User: The target is bacterial integration host factor subunit alpha.

Target sequence: MTLTKADLIQQVYKKHEGLTKAQATESVEAFLRISKDALISGSDLLLSGFGKFNVKDKSSRRGRNPQTGDELTLEARRVVTFKPSGILRDKINA

Starting binder: SEILEIIFKFDLKGGPKTFTVKISKDNAKESLEEFLKEVKKDPNPIIPEAVAISLSFVILVFLPDQAEELLKIIKDFLN

Backbone model:
Amino acid sequence: MTLTKADLIQQVYKKHEGLTKAQATESVEAFLRISKDALISGSDLLLSGFGKFNVKDKSSRRGRNPQTGDELTLEARRVVTFKPSGILRDKINA
Amino acid sequence: SEILEIIFKFDLKGGPKTFTVKISKDNAKESLEEFLKEVKKDPNPIIPEAVAISLSFVILVFLPDQAEELLKIIKDFLN
Repeated sequence: MTLTKADLIQQVYKKHEGLTKAQATESVEAFLRISKDALISGSDLLLSGFGKFNVKDKSSRRGRNPQTGDELTLEARRVVTFKPSGILRDKINA
Repeated sequence: SEILEIIFKFDLKGGPKTFTVKISKDNAKESLEEFLKEVKKDPNPIIPEAVAISLSFVILVFLPDQAEELLKIIKDFLN
């Protein structure tokens, strides 16, 4: 199953009696924002039973193409790392 | 232009296995399609599924403006 924002909102809306669709949307958007903020601040994000995410921001740097000797610039990038944990890791290795 | 690099690290019985995709605004669709084709070659069917779910989450969190387009690609690839 592919994870989409619309799917998340629909599941929250379906499973919580008394929530409006607007409130379900707001809750999903808050979860995504809080997750982003935690990861950017250097905290690991653990989704129990699934895996762990980590983020590092890499600044641009200069280097050389070893084949040509030409100067090159390695662009700044955001690096997100995922590792499975718990049940998922055991299933993959089973 | 900003680059989002996503690394999936699996500690398998046969040794570590790592998948990497780099997504920029200019080549996001092509990069994603090429990456998913490579992941699908893995003989363990849980690997493509785990990659698809975790990649979808990263896209939702870090690429919200492109999420609809990119997540459709992932959905189509798995179906």

Advisor: Every structure and effect described here comes from a computed model of the complex, not from measurement.

User: Round one is V61L, in the binder's second helix, where Val61 rests against target Lys36. What happens?

Advisor: Predicted affinity increases, and this design becomes the parent. Leu61 reaches target Leu32 and Ser35 as well as Lys36, to which its backbone hydrogen-bonds. The longer side chain probably fits this target helix more fully.

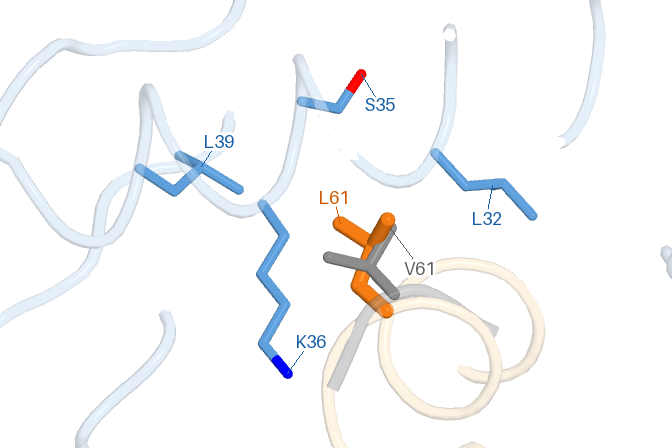
V61L beside target Leu32, Ser35 and Lys36, with the old side chain gray, the new one orange and target residues blue. Here and below, any dashes link polar atoms that lie close in one sampled model; the text counts only contacts that most of the models share.

User: What about L12E? Binder Leu12, in a loop, only grazes target Ile92 and Asn93.

Advisor: It is predicted to be neutral, so the parent stays. Glu12 lies against target Ile92, apparently exposed enough to tolerate a charge.

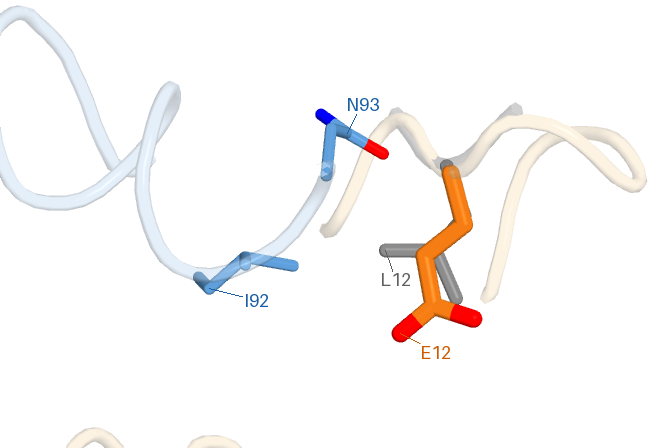
L12E near target Ile92 and Asn93.

User: And E2W/I3L/K9E/L60V? Binder Glu2 skims target Ala76. In the first strand, Ile3 meets target Glu75 and Arg77, and Lys9 meets target Thr81 and Lys83. Helical Leu60 covers target Leu3, Thr4 and Lys5.

Advisor: The modelled interface deteriorates sharply. Trp2 finds no stable partner, the edited strand residues lose target Glu75 and Lys83, and Val60 shifts to target Leu32. Any of these changes could be responsible.

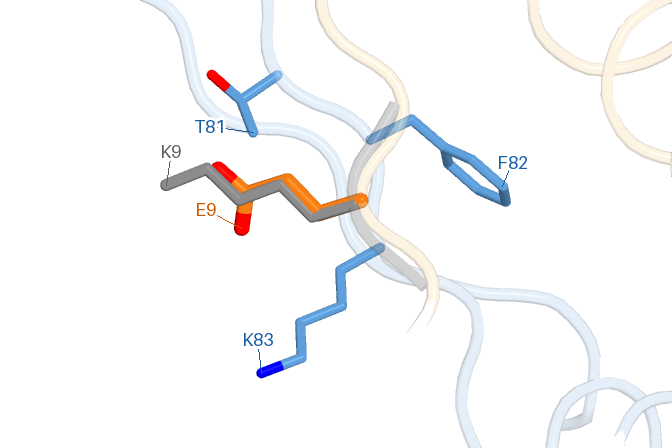
K9E with target Thr81, Phe82 and Lys83.

User: How does I7V/V58M/L60K/K75H fare? Strand residue Ile7 touches target Val79 and Thr81. In the binder's helices, Val58 touches target Phe53 and Val80, while Leu60 and Lys75 meet the target's N-terminal segment.

Advisor: Predicted affinity decreases. Val7 loses target Val79, and Lys60 loses target Lys5 but hydrogen-bonds to the target's Leu3 backbone. Met58 and His75 keep their partners. Reduced packing may outweigh the added hydrogen bonding.

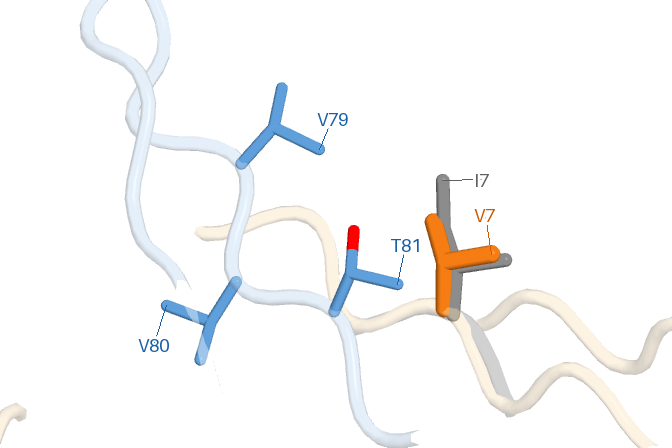
I7V with target Val79, Val80 and Thr81.

User: What of E5D/I7L/L60V/L61M? Strand residue Glu5 forms a salt bridge with target Arg77, and binder Ile7, Leu60 and Leu61 sit as described.

Advisor: This set is predicted to be strongly deleterious. Asp5 keeps the bridge, but Leu7 loses target Val79, Met61 trades target Leu32 for Leu39, and Val60 again leaves the target's N-terminus. Its presence in round three makes L60V a suspect, though it is not isolated.

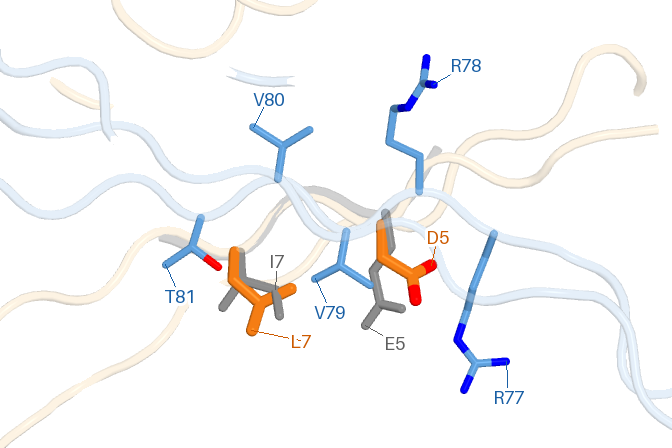
E5D/I7L along target Arg77 to Thr81.

User: And I6L/I7V? Binder Ile6 brushes target Val80, while Ile7 contacts target Val79 and Thr81.

Advisor: Predicted affinity is essentially unchanged, and the parent stays. Leu6 settles against target Val80, while Val7 loses target Val79 but keeps its backbone hydrogen bonds. The strand pairing seems to tolerate these conservative edits together.

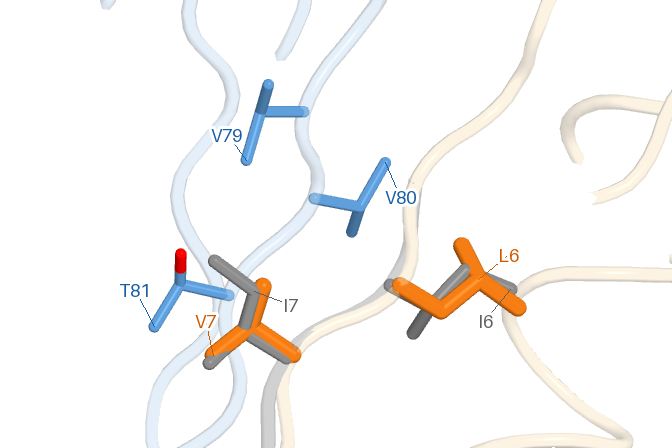
I6L/I7V beside target Val79, Val80 and Thr81.

User: Round seven is L4E/V58M. Strand residue Leu4 leans on target Arg78, and binder Val58 on target Phe53 and Val80. What follows?

Advisor: The pair is predicted to destabilize the complex. Glu4 takes over binder Ile3's backbone pairing with target Arg78, binder Glu5 loses its salt bridge, and Met58 adds target Leu39. A disturbed strand or methionine's bulk could explain it.

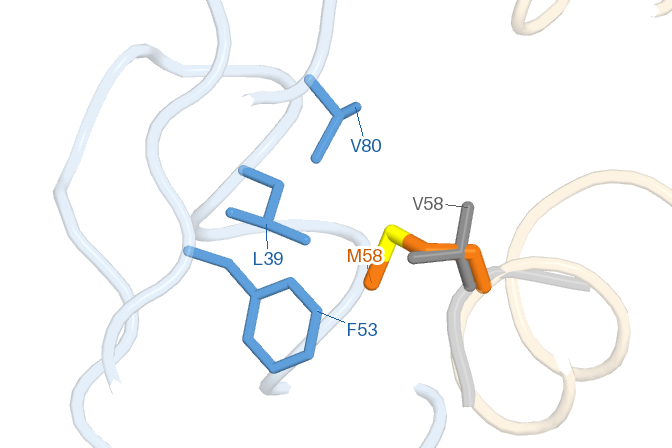
V58M among target Leu39, Phe53 and Val80.

User: What about I7F/A50T/S54A/L60E? In the second helix, Ala50 touches target Leu88, and Ser54 touches target Phe50, Phe53 and Phe82. Binder Ile7 and Leu60 sit as before.

Advisor: The modelled interface improves, giving a new parent. Phe7 and Ala54 retain their partners, Thr50 adds target Phe50 and Phe82, and Glu60 hydrogen-bonds to the target's Lys5 backbone. Fuller packing on the aromatic patch may help, as may an acid at the start of a target helix, but no edit earns individual credit.

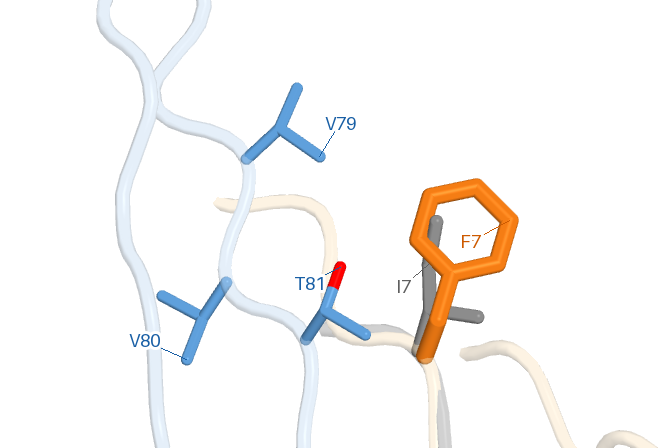
I7F with target Val79, Val80 and Thr81.

User: And I3Y/L61Q? Binder Ile3 meets target Glu75 and Arg77, and Leu61 meets target Leu32 and Ser35.

Advisor: Predicted affinity decreases steeply. Tyr3 keeps its partners, but Gln61 retreats to target Lys36. Binder Glu5 loses its salt bridge, and binder Phe57 loses target Leu32 and Leu47. Poorer hydrophobic packing plausibly contributes.

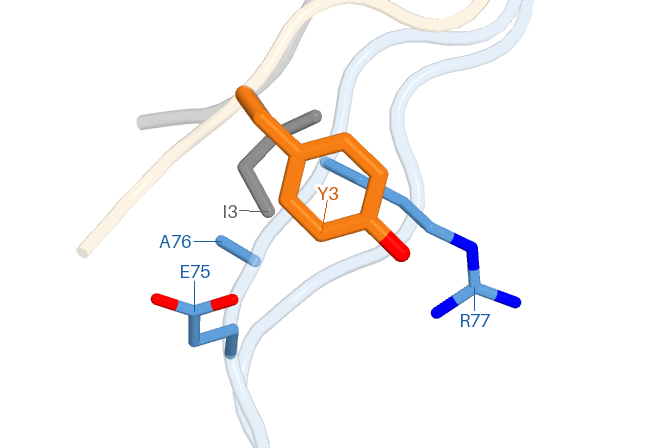
I3Y near target Glu75, Ala76 and Arg77.

User: How about F7I/E34K/T50A/E60N? Binder Glu34, in the first helix, has no lasting target contact, and the others sit as in round eight.

Advisor: The combination is predicted to be deleterious. Ile7 loses target Thr81, Ala50 hardly reaches the target, and Asn60 hydrogen-bonds to target Leu3 instead of Lys5. Lys34 stays off the interface, so the other edits are likelier causes.

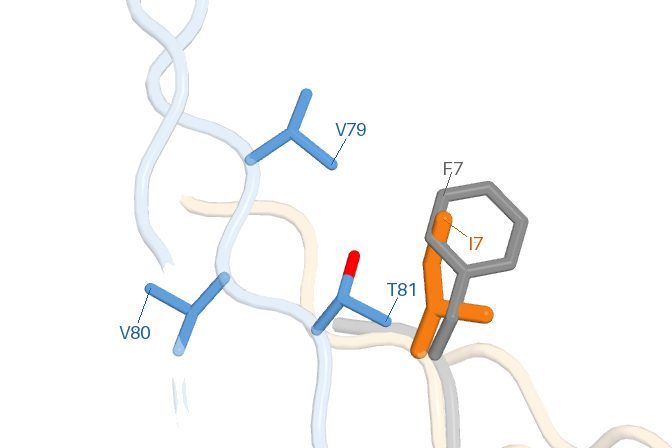
F7I with target Val79, Val80 and Thr81.

User: What does L61V do in this parent, where Leu61 lies on target Leu32 and Ser35?

Advisor: The modelled interface deteriorates. Val61 touches only target Lys36, which agrees with round one and suggests that leucine's reach matters.

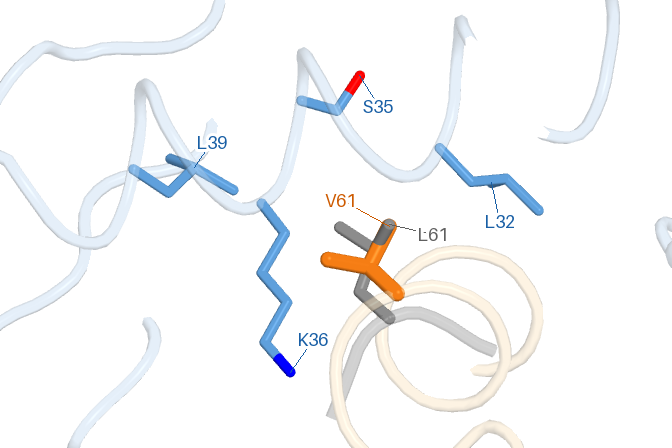
L61V beside target Leu32, Ser35 and Lys36.

User: And D11L? Asp11, ending the binder's first strand, hydrogen-bonds through its backbone to target Asn93.

Advisor: The edit is predicted to be neutral and is not kept. Leu11 makes the same bond, which presumably needs no particular side chain.

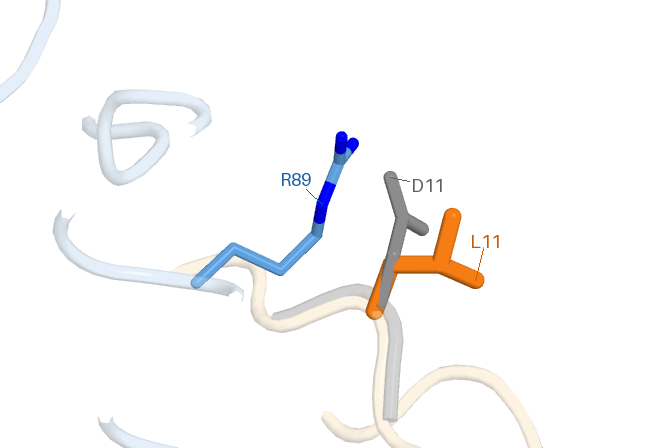
D11L near target Arg89.

User: What about E60F? Binder Glu60 sits against target Thr4 and Lys5, hydrogen-bonding to the latter's backbone.

Advisor: It is predicted to destabilize the complex greatly. Phe60 adds contact with target Leu3 and Leu32, but the hydrogen bond disappears, and binder Ile53 and Phe57 lose target Leu3. The ring may displace useful packing while removing a favorable charge.

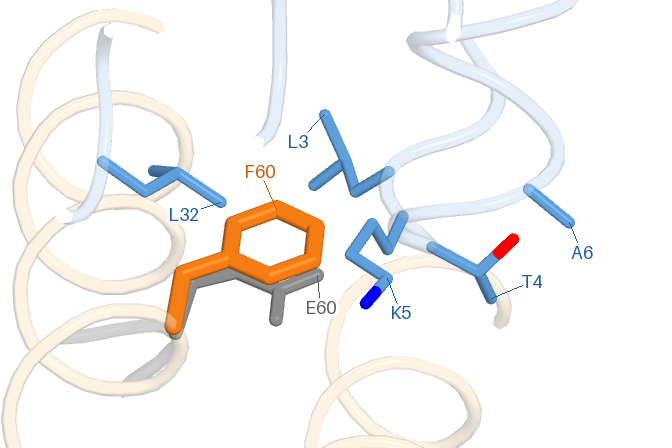
E60F among target Leu3, Thr4, Lys5 and Leu32.

User: And I46Q? Ile46, early in the binder's second helix, contacts target Lys91 and Ile92.

Advisor: Predicted affinity holds about level, so the parent stays. Gln46 keeps both partners, although binder Ile47 and Thr50 lose some packing. This spot apparently accepts a polar side chain.

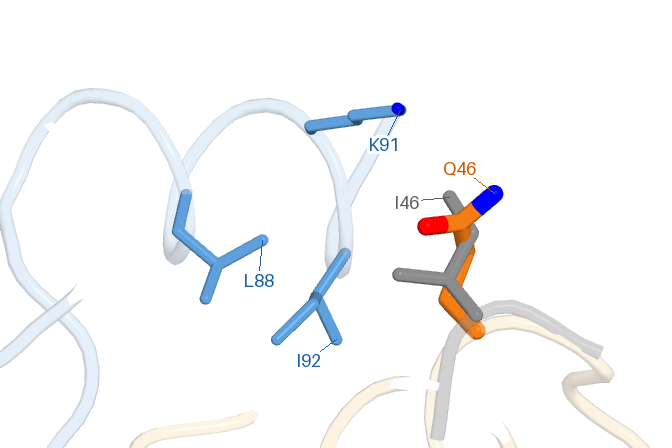
I46Q beside target Leu88, Lys91 and Ile92.

User: How does I53N/V58T fare? In that same helix, Ile53 touches target Leu3 and Phe50, and Val58 touches target Phe53 and Val80.

Advisor: The pair is predicted to be beneficial and joins the parent. Asn53 keeps the same partners, while Thr58 retains only target Val80. The contacts do not explain the gain.

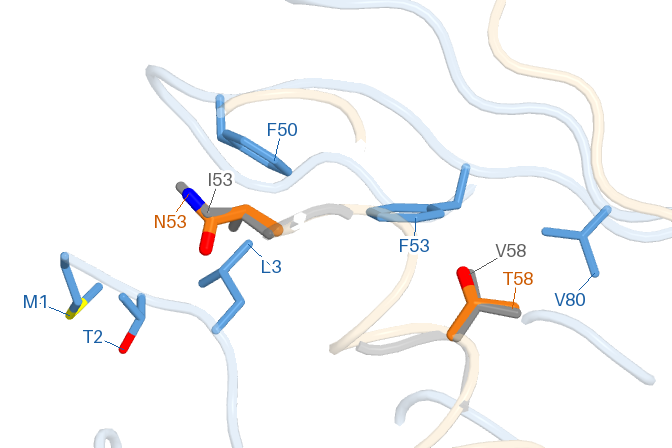
I53N/V58T with target Leu3, Phe50, Phe53 and Val80.

User: What about N53I alone, with binder Asn53 lying against target Leu3 and Phe50?

Advisor: Predicted affinity decreases. Ile53 touches the same residues, and contacts even appear elsewhere. Asparagine is therefore favored alongside binder Thr58, perhaps because a polar group suits the nearby target N-terminus.

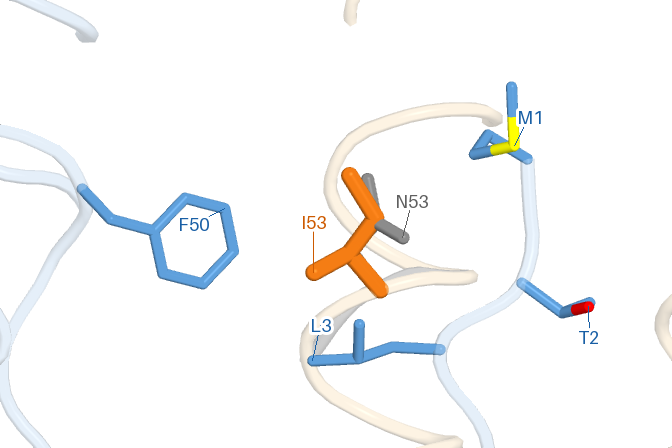
N53I near target Met1, Thr2, Leu3 and Phe50.

User: And F57Y? Phe57, on the binder's second helix, nestles among target Leu3, Phe31, Leu32, Leu45, Leu47 and Phe53.

Advisor: This edit is predicted to be deleterious. Tyr57 keeps those contacts and hydrogen-bonds to target Ser35, but burying a hydroxyl in so oily a pocket probably costs more than the bond returns.

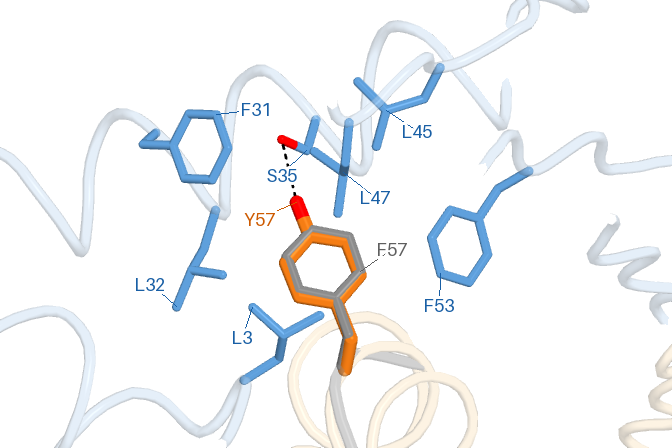
F57Y among target Phe31, Leu32, Ser35, Leu45, Leu47 and Phe53.

User: Which design is best overall?

Advisor: The parent from round fifteen, carrying I7F/A50T/I53N/S54A/V58T/L60E/V61L. Its modelled interface is confidently predicted and greatly improved over the start.

Final binder: SEILEIFFKFDLKGGPKTFTVKISKDNAKESLEEFLKEVKKDPNPIIPETVANALSFTIELFLPDQAEELLKIIKDFLN

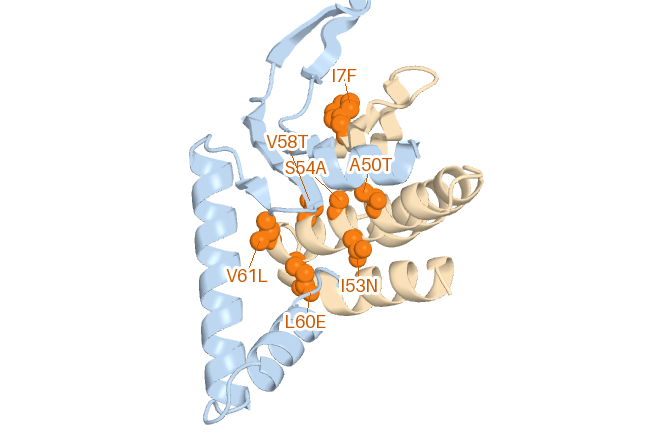
The final complex, with the target pale blue, the binder pale orange and side chains that differ from the start as orange spheres.

User: What does this target want from a binder?

Advisor: The predictions favor a strand that pairs with the backbone of target Arg78, Val80 and Phe82, with binder Glu5 bridging to target Arg77 and Phe7 covering target Val79 and Thr81. Beside it, they favor a helix that buries Phe57 in the hydrophobic pocket and extends Leu61 to target Leu32. Binder Phe62, never varied, covers target Leu39, Ile40 and Val55.

Around that core, the favored binder has polar Asn53 and acidic Glu60 facing the target's N-terminal segment. Compact Thr50, Ala54 and Thr58 also fit, though they arrive only in combinations, and binder positions 11, 12 and 46 appear tolerant. The predictions argue against an added hydroxyl at binder position 57, an aromatic ring at 60, valine at 61 and isoleucine at 53, and, less certainly, against valine at 60 and methionine at 58.